# Side-chain variation in a minibinder against CheX

The target is the chemotaxis protein CheX from Clostridia.

Target sequence: MKAEYVNPFYQATINVFKLMLDIDVMRDTSKALQQMLGKQEVGVIIEVEGDLSGYILYRFPDTMILEMVKIMSGLEFDQVDSFVTSALAEVSNIISGNAVSSLFNQNYRCNIKPPRIVLEDSKPICLECPPGEPVLRLPLQTPIGKLEIDMALKETSQRVQ

Starting binder sequence: GPGDLTYEEANALSNDVFSQIQKISDEIEAGGDSKKIAKKIGKVAEKVGKAAERVAKQDSLPLFIKVFVLALLTEKVAKKLLKRDLAKAQ

Modelled complex:
């Protein structure tokens, strides 16, 4: 996994969170704080295709999502429902679209497919990859919670002469 | 109106509006001309408003959320310009 694929998604997350939520995002280097992430989380999977292919998984704790939607809408939500998950899917879609636009400037022409919501009650959400395929995990910290971006991207094919 | 807003149209609008909002935000921070920036915000708001009118007649939560998020972004950048201009006046 090359840094040139990862950095656009990291920077896009910073940009979108700042513009939409007025929140700063940083890499999370704390090991102790990972124990605070509960079993209740929502994943957003976005497929990337084109010059790069693979999947991006955005993982958010339920409490962080509720606070995000409260900041965006001014309305308080007590539970993660279809409105809340749809809002999260759109935020993730904007991040991914911004990242793909940045990849285009690096000569990687990519598209994203519509996001899919993933819910798991009893285990962490994860990308399903063939054994041996690398998944880069990017844990991030914000004032309203921690999220993780899991990326499995690779170049699709060799260039045609 | 001109028919239902498709997901593809909404996604294309989302990409276009977000790109314009980023550029407008950068221009505000760079000290750009208030009248010029306000005109750009107005054009974005018009695009989003037309999409909102189409979506209001549809029963699609994903499309409603897409347009709603764009309206929030547009309002946020308009408030950013106003805050900058009030600070200059003091």
């Amino acid at each position: 996994m090359k840094a040139e694929y990862v950095n656009p998604f990291y920077q896009a997350t910073i940009n979108v969170f700042k513009l939409m939520l007025d929140i700063d995002v940083m890499r999370d280097t704390s090991k102790a704080l990972q124990q605070m992430l509960g079993k209740q989380e929502v994943g957003v999977i976005i497929e990337v295709e084109g010059d790069l292919s693979g999947y991006i998984l955005y993982r958010f704790p339920d409490t962080m999502i509720l606070e995000m939607v409260k900041i965006m809408s001014g309305l308080e939500f007590d539970q993660v429902d279809s409105f809340v998950t749809s809002a999260l899917a759109e935020v993730s879609n904007i991040i991914s679209g911004n990242a793909v636009s940045s990849l285009f400037n690096q000569n990687y022409r990519c598209n994203i497919k519509p996001p899919r919501i993933v819910l798991e009650d009893s285990k962490p959400i994860c990308l399903e990859c063939p054994p041996g395929e690398p998944v880069l995990r990017l844990p991030l910290q914000t004032p309203i919670g921690k999220l993780e971006i899991d990326m499995a991207l690779k170049e699709t094919s060799q260039r045609v002469q | 109106g001109p028919g239902d807003l498709t997901y593809e149209e909404a996604n294309a609008l989302s990409n276009d509006v977000f790109s314009q909002i980023q550029k407008i935000s950068d221009e505000i921070e760079a000290g750009g001309d208030s009248k010029k920036i306000a005109k750009k915000i107005g054009k974005v708001a018009e695009k989003v408003g037309k999409a909102a009118e189409r979506v209001a007649k549809q029963d699609s939560l994903p499309l409603f959320i897409k347009v709603f998020v764009l309206a929030l972004l547009t309002e946020k950048v308009a408030k950013k310009l106003l805050k900058r201009d009030l600070a200059k006046a003091q």

All structures and effects on binding described here are computed predictions, not measurements.

## Step 1. Gln22→Arg

Gln22→Arg, in helix 1 of the binder, is predicted to be deleterious. The glutamine lightly brushes target Asn15 and Leu19, and arginine extends this marginal contact to target Asn98. The longer, charged side chain finds no firm partner, although the contacts do not show why it fares worse. The starting design remains the incumbent.

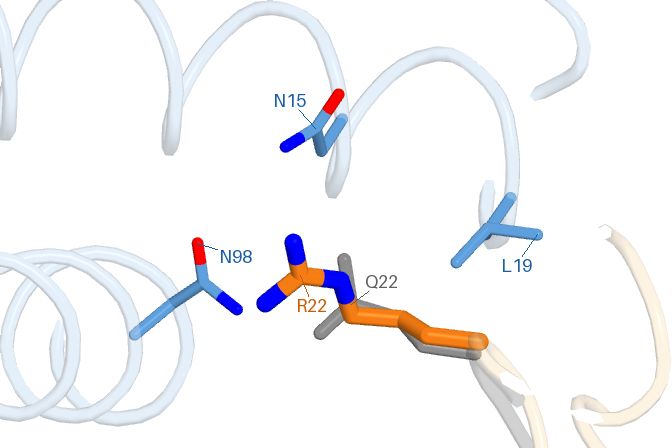
Gln22→Arg beside target Asn15, Leu19 and Asn98, with the old side chain in gray, the new one in orange and target residues in blue. Only one of the repeated predictions is pictured each time, with dashes for its possible hydrogen bonds; only those that persist from model to model count as bonds in the text.

## Step 2. Ile65→Lys

With Ile65→Lys, in binder helix 3, predicted binding is greatly reduced. Isoleucine rests against Phe83, Ser86 and Ala87 on a target helix, whereas the lysine variant cannot be placed reliably on the target. A likely cause is the cost of fitting a long, charged side chain against this largely nonpolar patch. The mutation is discarded.

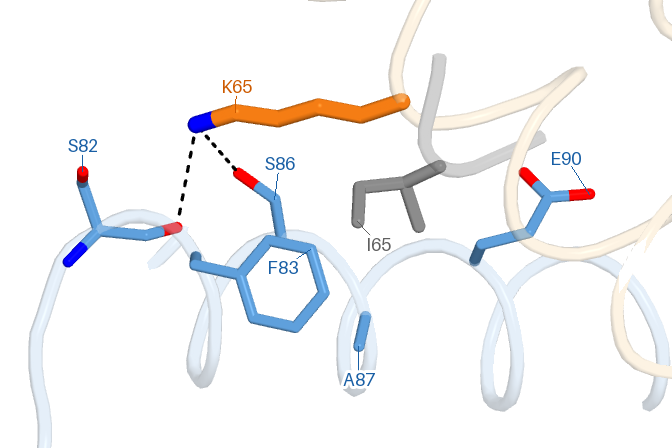
Ile65→Lys with target Ser82, Phe83, Ser86, Ala87 and Glu90.

## Step 3. Ile65→Val

Ile65→Val is expected to enhance affinity. Valine is shorter by a methylene group, yet preserves both the β-branching and the contacts with target Phe83, Ser86 and Ala87. Elsewhere, binder Leu72 gains contact with target Ser73, while binder Leu61 loses its packing against target Ser86. These shifts suggest that the smaller side chain lets helix 3 settle more comfortably. The Val65 variant becomes the incumbent.

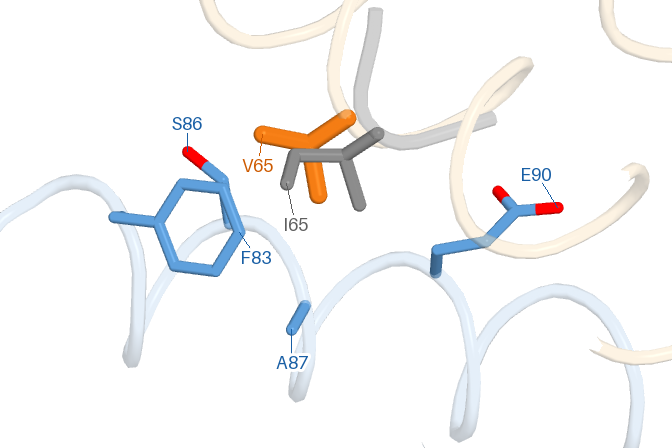
Ile65→Val with target Phe83, Ser86, Ala87 and Glu90.

## Step 4. Tyr7→Trp

On introducing Tyr7→Trp in binder helix 1, the modelled interface improves. Tyrosine lies against Pro114 in a target loop, and tryptophan covers the adjacent Pro115 as well. Proline rings pair well with aromatic faces, so the broader indole probably makes fuller use of this surface. Trp7 is carried forward.

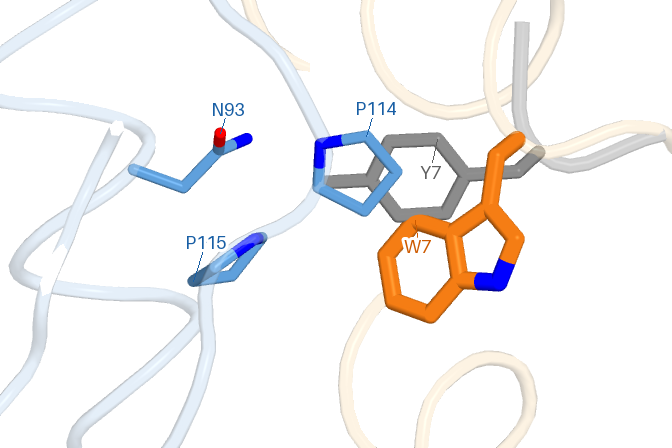
Tyr7→Trp near target Asn93, Pro114 and Pro115.

## Step 5. Pro62→Ala

Pro62→Ala, in binder helix 3, is predicted to be neutral. Either residue only grazes target Ser86. Replacing proline relaxes a backbone constraint, but this seems to matter little at such a peripheral position. The incumbent keeps Pro62.

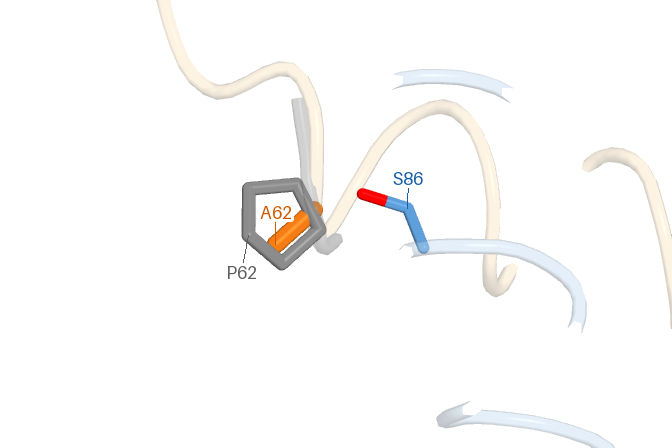
Pro62→Ala beside target Ser86.

## Step 6. Ile21→Asn

Ile21→Asn, in binder helix 1, is predicted to be beneficial. Isoleucine sits against target Leu19, whereas the polar asparagine hardly reaches it. Giving up hydrophobic packing would ordinarily be a cost, and the contacts do not explain the gain. Asn21 joins Trp7 and Val65 in the incumbent.

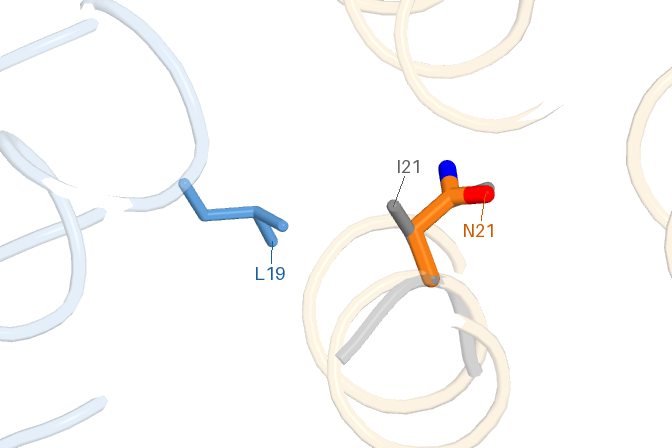
Ile21→Asn beside target Leu19.

## Step 7. Val65→Arg

With Val65→Arg, the modelled interface deteriorates sharply. Arginine retains contact with target Ser86 but abandons Phe83 and Ala87, the nonpolar part of valine's site. Binder Leu61 also parts from target Ser82, and a new contact between binder Lys76 and target Leu21 does not compensate. As with lysine, length and charge both appear ill suited to this position. Val65 stays.

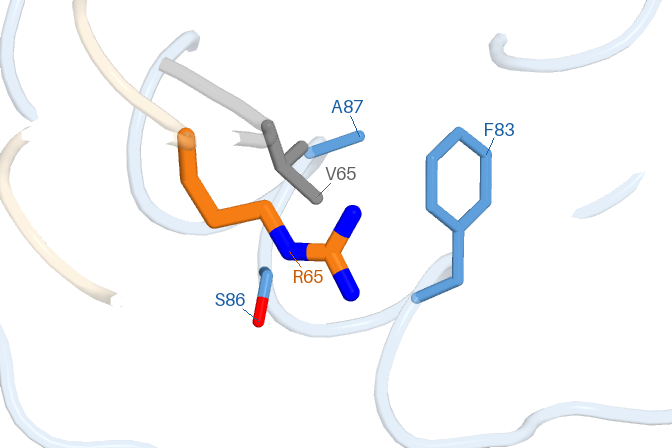
Val65→Arg with target Phe83, Ser86 and Ala87.

## Step 8. Asn11→Gln

After Asn11→Gln, in binder helix 1, predicted binding is essentially unchanged. Both amides form a hydrogen bond to target Asn93, and the longer glutamine also reaches Ile112 on a target strand. The hydrogen bond appears to tolerate either length, while the added packing brings no evident advantage. Asn11 is retained.

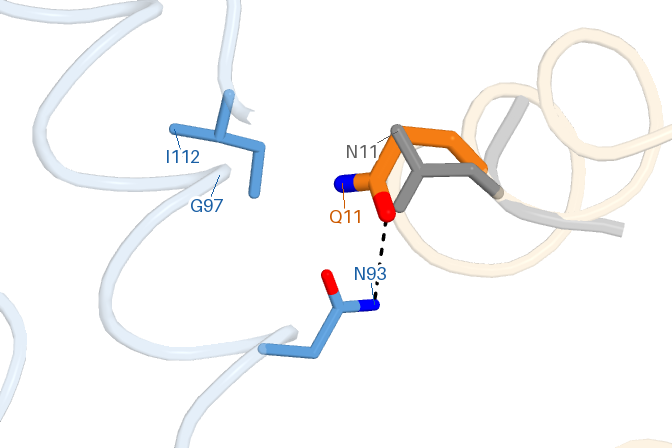
Asn11→Gln near target Asn93, Gly97 and Ile112.

## Step 9. Leu72→Ile

Leu72→Ile, in binder helix 3, is expected to reduce affinity. Both isomers contact target Met72 and Ser73, and the variant even adds a hydrogen bond from binder Lys76 to the backbone of target Ile71. The contacts alone therefore do not account for the loss. Moving the branch closer to the backbone may impair the detailed fit, or isoleucine's lower helix propensity may matter here. The incumbent keeps Leu72.

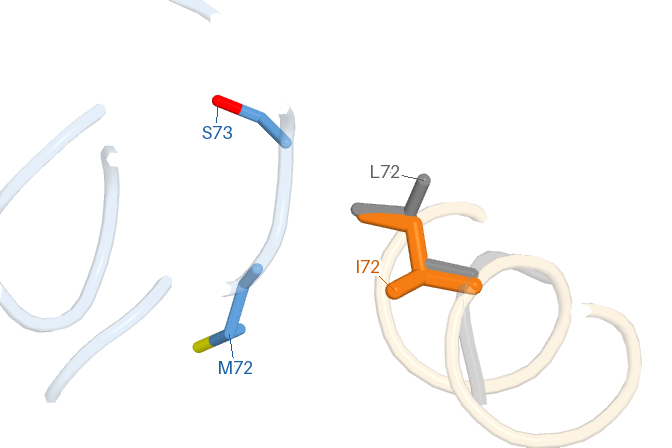
Leu72→Ile with target Met72 and Ser73.

## Step 10. Val65→Met

With Val65→Met, predicted binding is reduced. Methionine preserves the contacts with target Phe83, Ser86 and Ala87 and extends to Glu90, but the hydrogen bond from binder Ser14 to that glutamate is lost. Binder Leu61 exchanges target Ser82 for Ser86, and binder Val69 exchanges target Ala87 for Met72. The flexible, nonpolar chain seems to fit only by disturbing its neighbours. The mutation is not kept.

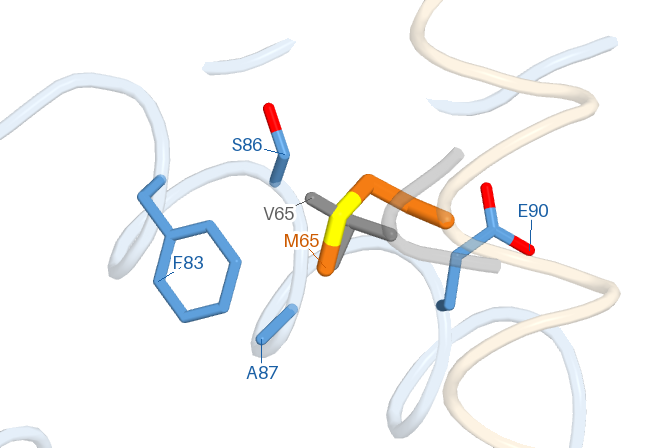
Val65→Met with target Phe83, Ser86, Ala87 and Glu90.

## Step 11. Val65→Tyr

Val65→Tyr is predicted to be strongly deleterious. Tyrosine meets target Phe83 and Ser86 but loses valine's contact with Ala87. Binder Gln22 and Leu61 lose their packing against target Leu19 and Ser82, respectively, while binder Lys76 picks up target Leu21. Changes along both binding helices suggest that the rigid ring is too bulky and displaces the binder. The incumbent stands.

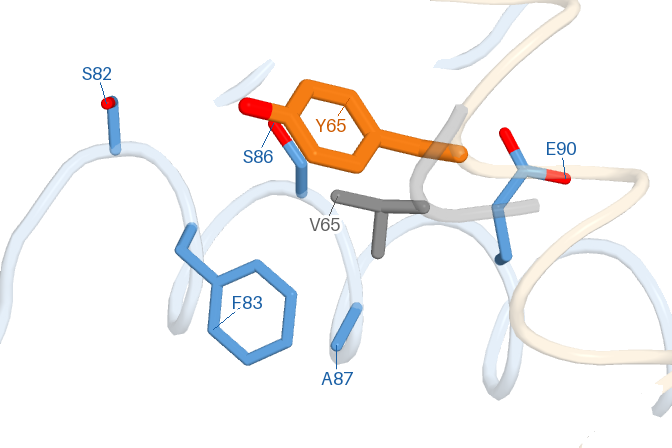
Val65→Tyr with target Ser82, Phe83, Ser86, Ala87 and Glu90.

## Step 12. Asn15→His

Asn15→His, in binder helix 1, leaves predicted binding about the same. Asparagine only skims target Gly97, whereas the imidazole lies against both Gly97 and Asn93. A glycine leaves room on a helix surface for such a ring, but occupying that room offers no clear benefit here. Binder Asn15 is retained.

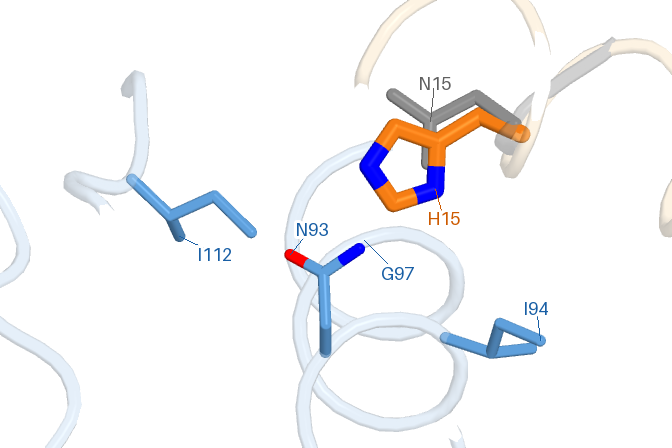
Binder Asn15→His near target Asn93, Ile94, Gly97 and Ile112.

## Step 13. Val65→Leu

Val65→Leu is expected to reduce affinity severely. Leucine still contacts target Phe83 and Ser86, but neither it nor binder Val69 now engages target Ala87. Binder Leu61 loses target Ser82, while binder Trp7 gains target Asn93.

Hydrophobicity alone is apparently insufficient at position 65. Leucine branches farther from the backbone than valine or isoleucine and is less adaptable than the unbranched methionine, so it plausibly puts bulk where there is little room. Val65 remains in place.

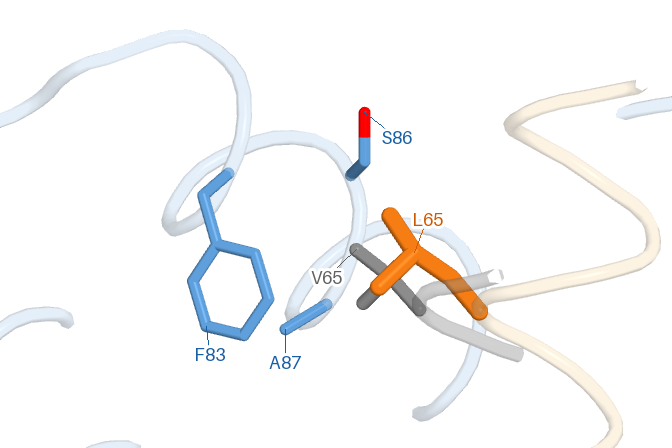
Val65→Leu with target Phe83, Ser86 and Ala87.

## Step 14. Phe68→Thr

Phe68→Thr, in binder helix 3, is expected to have little effect on affinity. In the incumbent the phenyl ring leans on target Phe83. Threonine has no persistent partner on the target, and binder Leu72 also loses contact with target Met72. Tolerance of these losses suggests that the aromatic pairing contributes little overall. With no gain from the mutation, Phe68 stays.

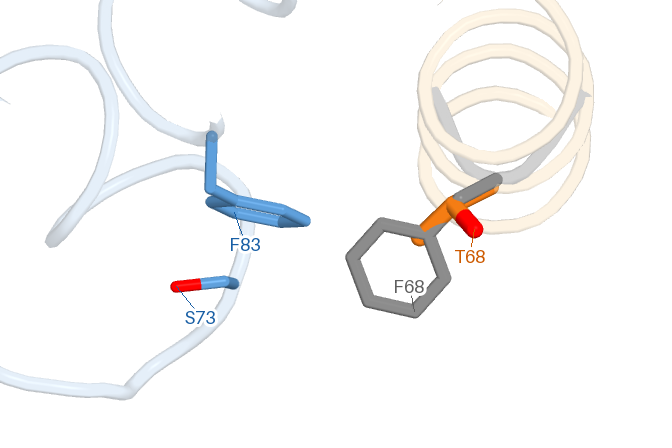
Phe68→Thr near target Ser73 and Phe83.

## Step 15. Gln22→Val

With Gln22→Val, the modelled interface deteriorates. In the incumbent, this helix 1 glutamine rests against target Leu19, which the shorter valine scarcely reaches. Since arginine also made only glancing contact and fared worse, the position may prefer a side chain of intermediate length with a neutral, polar tip. Gln22 is kept.

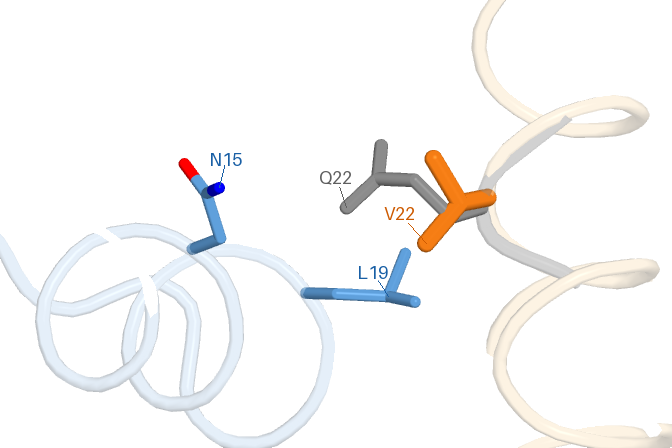
Gln22→Val beside target Asn15 and Leu19.

## Step 16. Ser14→Thr

Ser14→Thr, in binder helix 1, is predicted to be neutral. Threonine preserves the hydrogen bond to target Glu90 and, with its extra methyl group, also contacts target Ile94. Meanwhile, binder Trp7 loses target Pro115 and binder Val69 loses target Ala87, so gains and losses may roughly cancel. The incumbent retains Ser14.

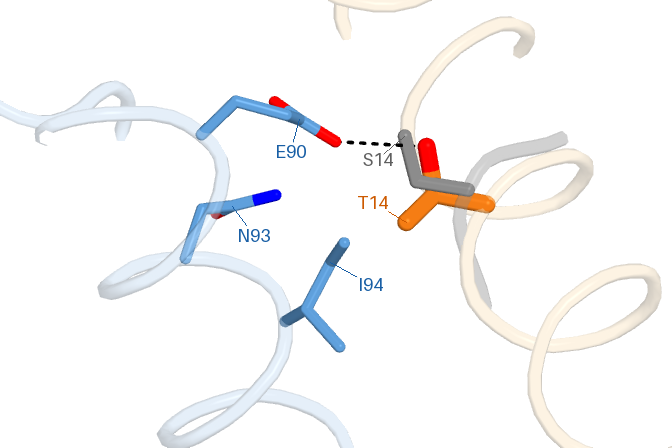
Ser14→Thr with target Glu90, Asn93 and Ile94.

## Step 17. Leu61→Asn

Following Leu61→Asn, in binder helix 3, predicted binding is effectively unchanged. Leucine's packing against target Ser82 and Phe83 gives way to a hydrogen bond with target Ser86. This surface offers hydroxyl groups as well as an aromatic ring, and it seems to accept either kind of partner. Leu61 is retained.

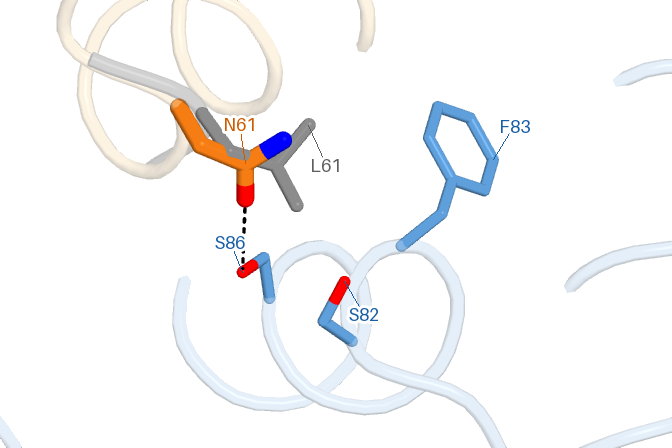
Leu61→Asn with target Ser82, Phe83 and Ser86.

## The final design

The best design of the series carries Tyr7→Trp/Ile21→Asn/Ile65→Val. Its predicted binding is greatly improved over that of the starting design, and its interface is modelled with confidence.

Final binder sequence: GPGDLTWEEANALSNDVFSQNQKISDEIEAGGDSKKIAKKIGKVAEKVGKAAERVAKQDSLPLFVKVFVLALLTEKVAKKLLKRDLAKAQ

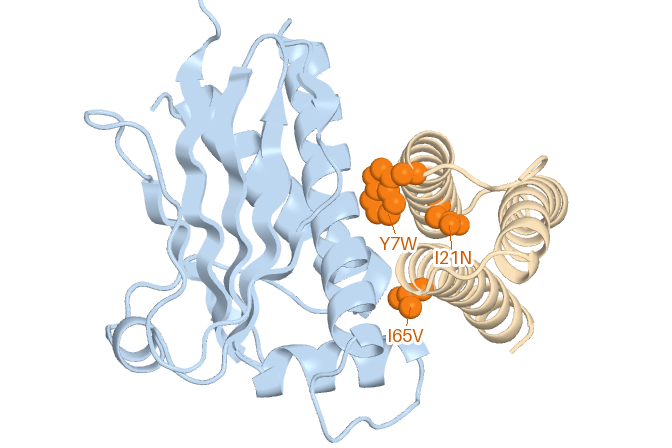
The whole final complex, with CheX in pale blue, the binder in pale orange and the side chains introduced by Tyr7→Trp/Ile21→Asn/Ile65→Val as orange spheres.

## What CheX wants from a binder

The predictions favor, above all, a compact, nonpolar, β-branched side chain at binder position 65, facing target Phe83, Ser86 and Ala87. Valine is the best of those tried. Isoleucine and methionine are poorer, and leucine, tyrosine, lysine and arginine are far poorer. Shape also appears to matter farther along helix 3, where leucine is preferred to isoleucine at position 72, opposite target Met72 and Ser73.

On binder helix 1, the predictions favor the broad ring of tryptophan at position 7, against target Pro114 and Pro115. Near target Leu19, they prefer glutamine to arginine or valine at position 22 and, for reasons that remain unclear, asparagine to isoleucine at position 21. Binder positions 11 and 14 supply hydrogen bonds to target Asn93 and Glu90, with either amide serving at the former and serine or threonine at the latter.

The modelled interface also includes binder Phe18 against target Val16, Leu19, Ile94 and Asn98, and a salt bridge from binder Lys66 to target Glu90. Binder Val69 meets target Ala87 and Glu90, while binder Leu73 and Lys76 cover target Leu19 and Met20. These binder residues were not varied, so their individual importance is untested.

Binder positions 15, 61, 62 and 68 tolerate the replacements tried, and an added contact does not by itself improve predicted binding. The changes most clearly to avoid are charge, aromatic bulk and branching beyond the β-carbon at position 65.